The starting design is a 120-residue nanobody (VHH), and its target is a response regulator receiver domain-containing protein from Flavobacteriaceae.

Target sequence: MSDKRKIKILFIDDDKATNFLNKHLAKGYGDIESIYLKHSGFEAMEFLENCCNNCENIPNLIFLDINMPAMNGWEFLEEFYNLDEKVVNQIKVIILSSSDDPGDIKRFESNDRLLDFIRKPLNAQTLGSVIQKI

Starting nanobody: EVQLVESGGGVVQPGGSLRLSCAASGFAVGEVDMYWYRQAAGIERELIASIESDGRTEYVDSVKGRFTISRDNSENTMYLQMNSLRAEDTGLYYCAAMVPIGEGAWRKYWGQGTLVTVSS

A model of the two together, with the target as the first chain:
Amino acid sequence: MSDKRKIKILFIDDDKATNFLNKHLAKGYGDIESIYLKHSGFEAMEFLENCCNNCENIPNLIFLDINMPAMNGWEFLEEFYNLDEKVVNQIKVIILSSSDDPGDIKRFESNDRLLDFIRKPLNAQTLGSVIQKI
Amino acid sequence: EVQLVESGGGVVQPGGSLRLSCAASGFAVGEVDMYWYRQAAGIERELIASIESDGRTEYVDSVKGRFTISRDNSENTMYLQMNSLRAEDTGLYYCAAMVPIGEGAWRKYWGQGTLVTVSS
Repeated sequence: MSDKRKIKILFIDDDKATNFLNKHLAKGYGDIESIYLKHSGFEAMEFLENCCNNCENIPNLIFLDINMPAMNGWEFLEEFYNLDEKVVNQIKVIILSSSDDPGDIKRFESNDRLLDFIRKPLNAQTLGSVIQKI
Repeated sequence: EVQLVESGGGVVQPGGSLRLSCAASGFAVGEVDMYWYRQAAGIERELIASIESDGRTEYVDSVKGRFTISRDNSENTMYLQMNSLRAEDTGLYYCAAMVPIGEGAWRKYWGQGTLVTVSS
């Protein structure tokens, strides 16, 4: 009997329509065990801190929007990497961006902990490709 | 507590029909997206049919025209009507639901499966 990987996805994007679309793309995949949507870096950090404290519901895949008000994706990552290393090491992070800003691309390339940099909108082909890498 | 219990599987001749049921508790079947999956021996589970909370349905090509997904909100039960069954339809059939578990969070729940055997 082969083991089947269970994927717990967290989508972080201040645009509720984008989050809803991303959930819709993900919900049909058999490998997806749970889906979490957060609408700000602060909401996402609160969620992840709770996961760390309770050792429950830790996502293994995050799609992270860069351009968010109050706490952008890069600021979120700084706080994220300060979490318990046991939790952080379980999580693959993918950057979602609406543009190919050279500064953002350079920051992505300089961070060897990030899995990928993807231009929005996310589509089924791209999501499927990411799921295969995990 | 969320539970899904499949029933209605059995042995049937090629060309025959079966109706599978998925009785749900802990959520309302009309408020969530629900799915039927099938698993043949040695193969990964395959999504074969879905019904969204708004009533939209989708099917994979191999069952389209032969299988019909439906639900009865008053019985809190989802169904799969399977017609014109073929040997390749043999397998373990699971229902699944994407159930809200809090604000901005959903979890997929599975039934235990019901066996369908199509044999001559």

Every structure and change in binding described here is computed, not measured in the lab. Residues are numbered sequentially along each chain, without an antibody numbering scheme.

The nanobody lays its CDR3 loop along a target strand. Binder residues G104, W106 and K108 form backbone-to-backbone hydrogen bonds with target L37, I35 and E33, respectively. Between them, binder A105 rests on target Y36, and binder R107 hydrogen-bonds to target N57. On a neighbouring helix, target K27 forms salt bridges with binder D33 and E52 and touches binder M98, while the binder's framework residue Y37 hydrogen-bonds to the backbone of target G28. This design is the current lead, and an edit is carried forward only when its variant takes that place.

Round 1 tries A105D in CDR3, which is flagged as probably looser than the current lead in the prediction. Alanine's methyl group lies against target Y36, whereas the aspartate variant cannot be placed reliably on the target. A charged group may be a poor partner for that aromatic ring, though there are no new contacts to check this against. A105 stays.

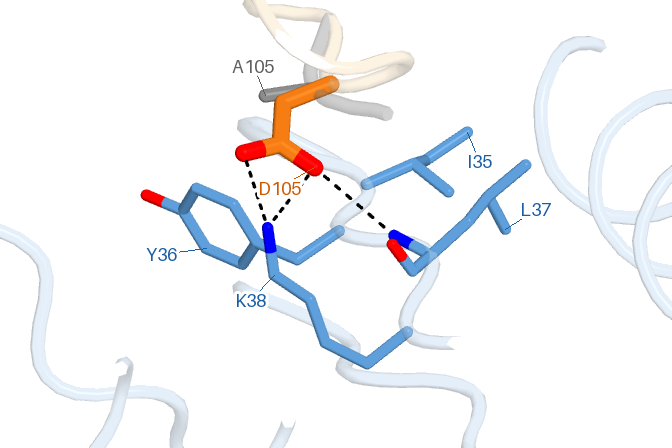
A105D is shown with the old side chain in gray, the new one in orange, and target I35, Y36, L37 and K38 in blue. The close-ups each come from a single predicted structure, whose polar contacts are dashed; a bond that most other predictions lack is treated as absent in the text.

In round 2, with G104I in CDR3, the nanobody is predicted to bind far worse than the current lead. Glycine pairs its backbone with target L37, and with isoleucine no dependable binding arrangement emerges. Isoleucine branches right next to the backbone, which may hinder the shape the loop needs here. The edit is dropped.

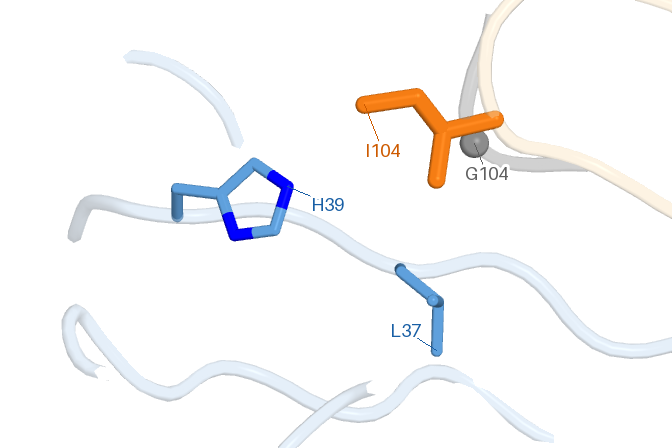
G104I is shown beside target L37 and H39.

Round 3 assesses V32A in CDR1, and the variant is expected to bind more strongly than the current lead. Neither valine nor alanine keeps a stable contact with the target, so the contacts do not explain the gain. A smaller side chain might let CDR1 settle differently. V32A is carried forward.

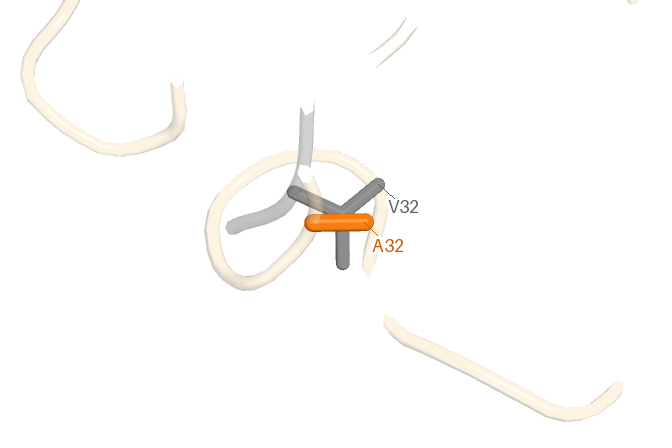
V32A is shown with no target residue near enough to draw.

Round 4 brings W106L in CDR3, flagged by the prediction as much looser than the current lead. Tryptophan lies against target K23 and L37 while its backbone pairs with target I35. The leucine variant has no trustworthy placement, which suggests that the broad indole ring helps seat the loop. W106 is retained.

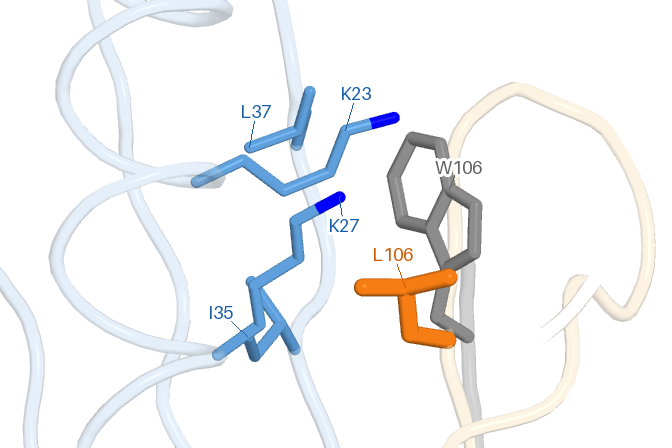
W106L is shown among target K23, K27, I35 and L37.

With Y35P in CDR1, the round 5 variant is modelled as binding worse than the current lead. Binder Y35 both leans on target K27 and hydrogen-bonds to its backbone, while proline makes no lasting contact. Losing the ring and its hydroxyl is a likely cause, and proline may also distort the binder's own backbone. The tyrosine stays.

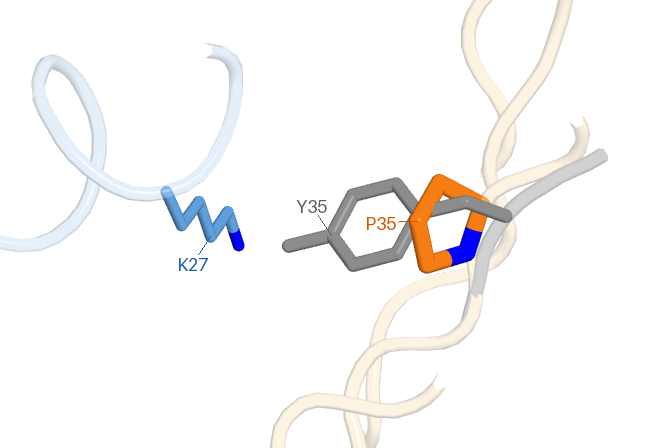
Y35P is shown next to target K27.

Round 6 tests R56D in CDR2, and computed binding is about as strong as that of the current lead. Arginine only grazes target H24, and aspartate has no consistent partner. Tolerance of a full charge reversal suggests that this position adds little to the interface. The edit is not kept.

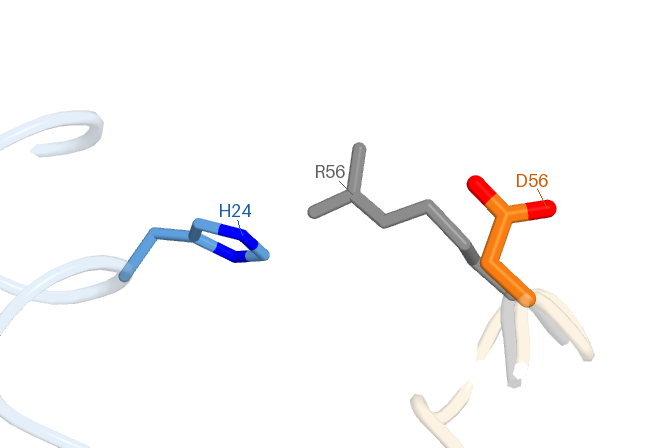
R56D is shown near target H24.

In round 7, the prediction flags R107N in CDR3 as probably tighter than the current lead. Arginine's hydrogen bond to target N57 gives way to one between asparagine and target S34, on the strand that CDR3 already follows. A short polar side chain may reinforce that pairing at less cost in flexibility than a long one. The current lead becomes V32A/R107N.

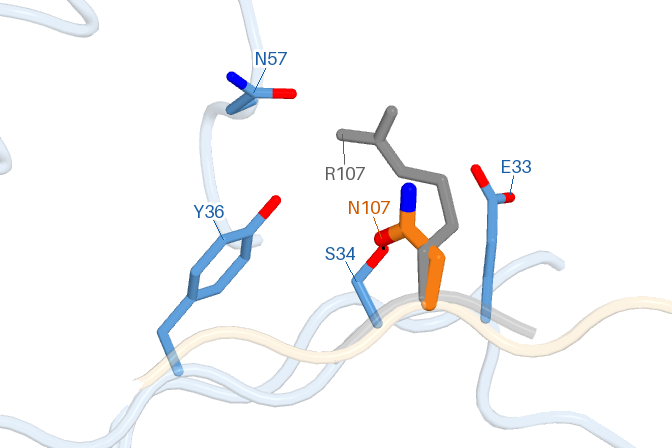
R107N is shown with target E33, S34, Y36 and N57.

Round 8 puts E58Y/G104I in place, in CDR2 and CDR3, and predicted binding is far worse than the current lead's. Beforehand, binder E58 merely brushes target H24 and binder G104 pairs with target L37. Afterwards, the complex cannot be modelled with confidence. G104I alone did similar damage on an earlier lead, so it could account for the result, and the effect of E58Y remains unknown. Both are discarded.

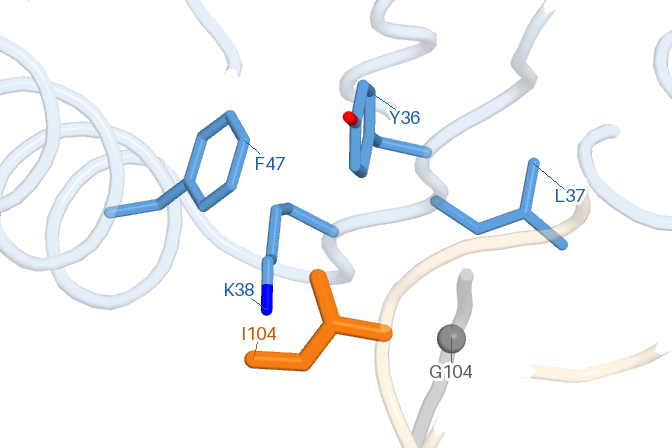
The G104I edit is shown with target Y36, L37, K38 and F47.

Round 9 assesses K108L in CDR3, and the variant is expected to bind much less strongly than the current lead. Lysine hydrogen-bonds to the backbone of target Y29 and rests against target E33. Leucine keeps the backbone pairing with E33 but gives up those two contacts to lie on target K27, while binder M98 gains a contact with target K23. In this setting, the new packing apparently fails to repay what is lost. The current lead is unchanged.

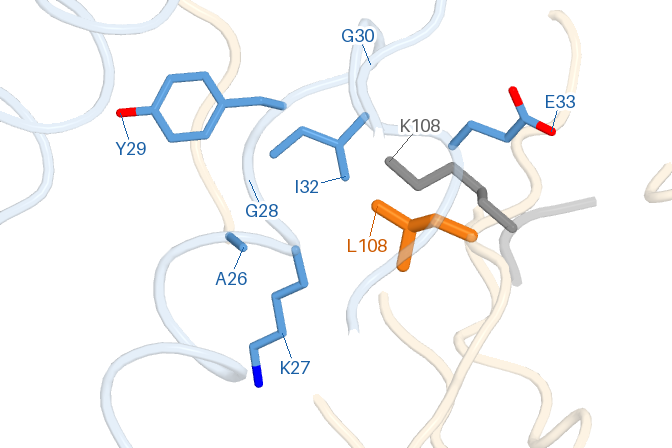
K108L is shown with target K27, G28, Y29 and E33 among its neighbours.

Round 10 returns to A105D, now on V32A/R107N, and it is flagged as far looser than the current lead in the prediction. Aspartate keeps alanine's contact with target Y36 and adds a salt bridge to target K38, but binder W106 loses its packing against target L37. The new charge pair may come at the expense of the tryptophan's fit, a reminder to inspect an edit's neighbours too. Alanine remains.

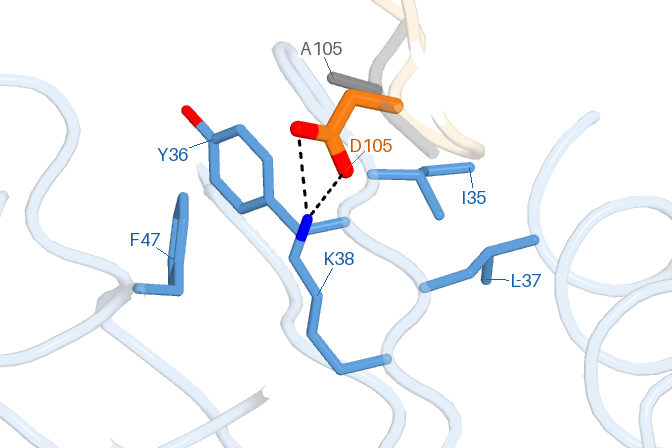
A105D is shown with target I35, Y36, L37, K38 and F47.

With W106L retried on V32A/R107N in round 11, the nanobody is predicted to bind far worse than the current lead. Leucine preserves the backbone bond to target I35 and touches target K23, K27 and I35, but lacks tryptophan's contact with target L37. Elsewhere, binder E103 gains a salt bridge to target K38, while binder D33, Y35 and E52 lose their respective salt bridge, packing and hydrogen bond with target K23, K27 and H24. Hydrophobicity alone seems insufficient without the ring's size and shape. The edit is set aside.

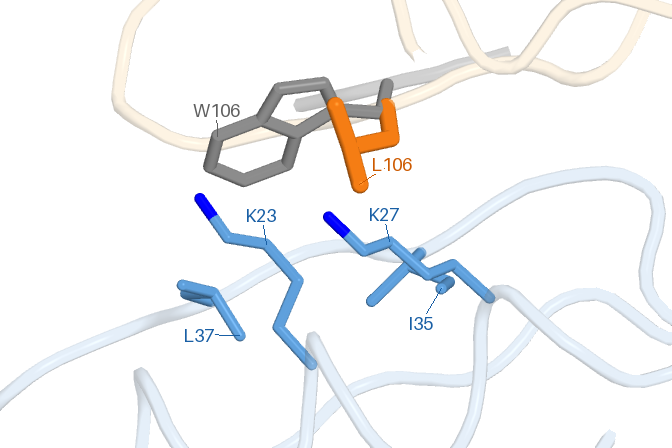
W106L is shown against target K23, K27, I35 and L37.

Round 12 examines G104D in CDR3, and the variant is computed to bind about as strongly as the current lead. Aspartate retains glycine's backbone bond to target L37 and also nestles against that residue, while binder W106 picks up packing on target I35. The position can evidently hold a side chain, although the extra contacts bring no clear benefit. The current lead keeps its glycine.

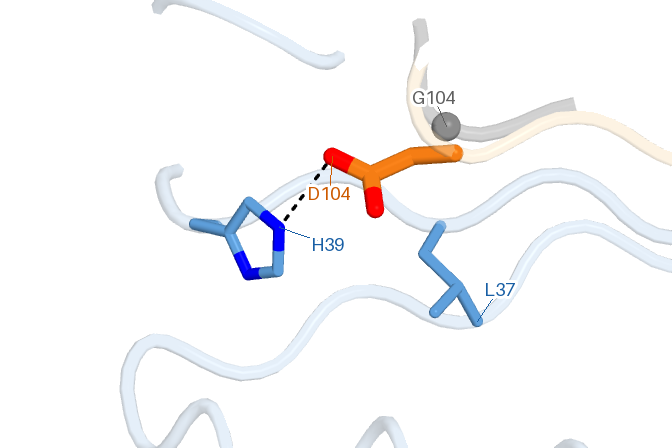
G104D is shown beside target L37 and H39.

Round 13 makes the CDR1 reversion A32V, which the prediction flags as probably looser than the current lead. Again, neither residue holds a contact with the target. The preference for alanine agrees with round 3 and is presumably indirect. A32 stays.

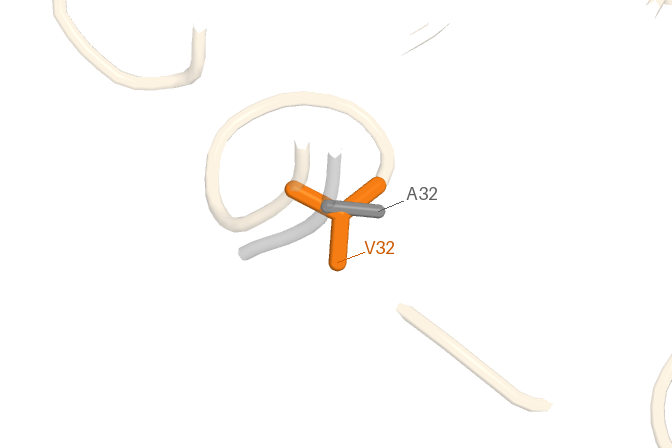
A32V is shown without target residues, as none lies close enough.

Round 14 combines G104D/K108L in CDR3, and with both in place the nanobody is predicted to bind better than the current lead. Both backbone pairings survive, and binder D104 adds packing against target L37. Binder L108 trades lysine's side-chain contacts at target Y29 and E33 for packing on target K27 and I35. The nanobody shifts on the target, and binder M98, I101 and W106 gain packing on target K23, Y36 and I35, respectively. Binder D33 loses its salt bridge to target K23, binder E52 its hydrogen bond to target H24, and binder M98 its contact with target I35.

On the same lead, G104D alone was neutral and K108L alone was strongly unfavorable, so the gain belongs to the pair. One reading is that aspartate favors a position in which leucine reaches the hydrophobic side chain of target I35, a contact missing in round 9. Both edits are carried forward.

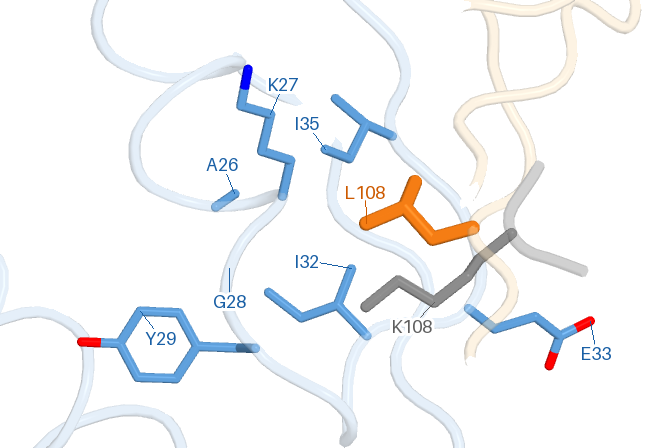
The K108L edit of the pair is shown with target residues including K27, Y29, E33 and I35.

Round 15 assesses D104N in CDR3, and the variant is expected to bind much less strongly than the current lead. Asparagine makes the same backbone bond and packing with target L37, and binder Y37 gains a hydrogen bond to the backbone of target K27. These contacts do not account for the drop. Since the side chains are similar in shape, aspartate's negative charge may matter when L108 is present. D104 is retained.

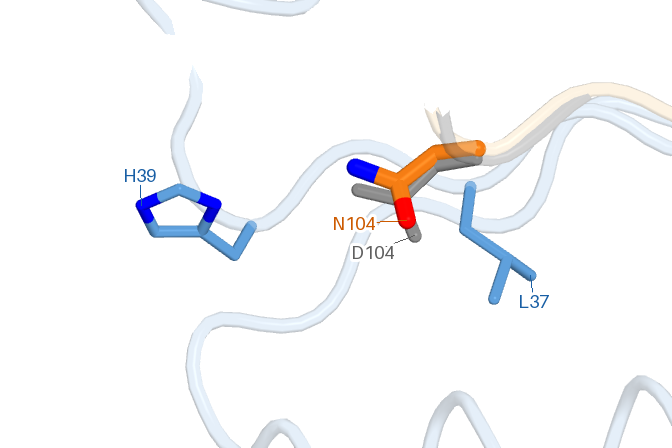
D104N is shown next to target L37 and H39.

Round 16 tries L108E in CDR3, flagged in the prediction as far looser than the current lead. Glutamate keeps the backbone pairing with target E33 but replaces leucine's packing on target K27 and I35 with a hydrogen bond to the backbone of target G28. Binder Y37 also bonds to that backbone, binder D33 regains its salt bridge to target K23, and binder M98 again touches target I35. These gains seem not to offset the lost nonpolar packing, and a negative charge near target E33 may add a penalty. Leucine stays.

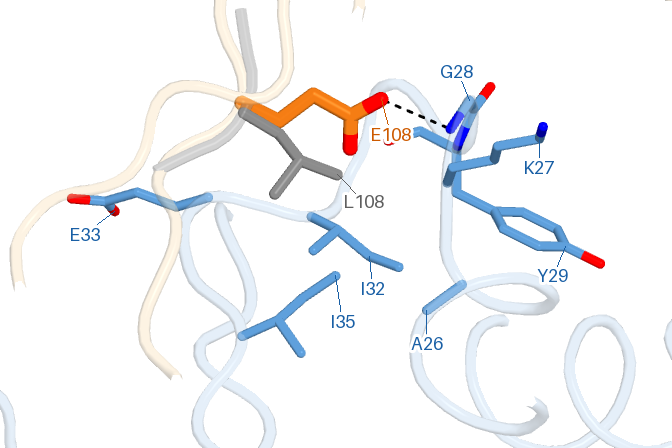
L108E is shown with target residues including K27, G28, E33 and I35.

The best design overall is V32A/G104D/R107N/K108L. It is predicted to bind far better than the starting nanobody, and its interface is modelled with confidence.

Final nanobody: EVQLVESGGGVVQPGGSLRLSCAASGFAVGEADMYWYRQAAGIERELIASIESDGRTEYVDSVKGRFTISRDNSENTMYLQMNSLRAEDTGLYYCAAMVPIGEDAWNLYWGQGTLVTVSS

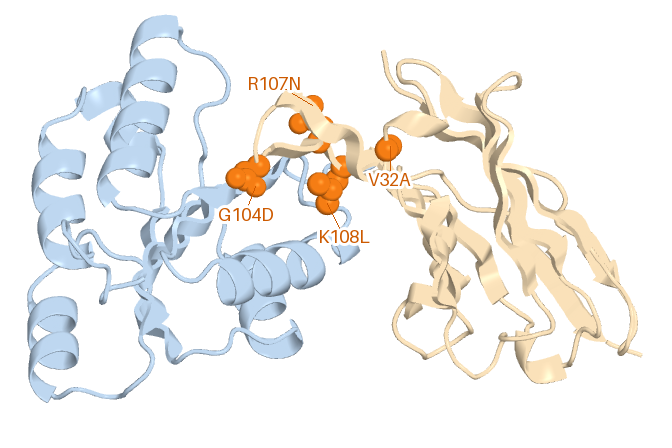
The whole final complex is shown with the target in pale blue, the binder in pale orange, and the side chains that differ from the start as orange spheres.

Against this target, the predictions favor a CDR3 whose backbone pairs with target L37, I35 and E33 through binder positions 104, 106 and 108. Along that stretch they prefer a small nonpolar alanine at 105 against target Y36, a broad tryptophan at 106 across target K23, I35 and L37, and a short polar asparagine at 107 bonding to target S34. Aspartate at 104 and leucine at 108 are favored as a pair, and with glycine at 104, lysine does much better than leucine at 108. Around this core, binder Y35, Y37, M98 and W110 cover target K23, K27, G28 and G30, and binder I101 rests on target Y36. Alanine is preferred to valine at binder position 32, despite making no steady contact.

The predictions argue against isoleucine at binder position 104, asparagine there alongside L108, aspartate at 105, leucine at 106, glutamate at 108 and proline at 35. They also discourage adding a salt bridge or hydrogen bond at the cost of CDR3's packing against the target strand.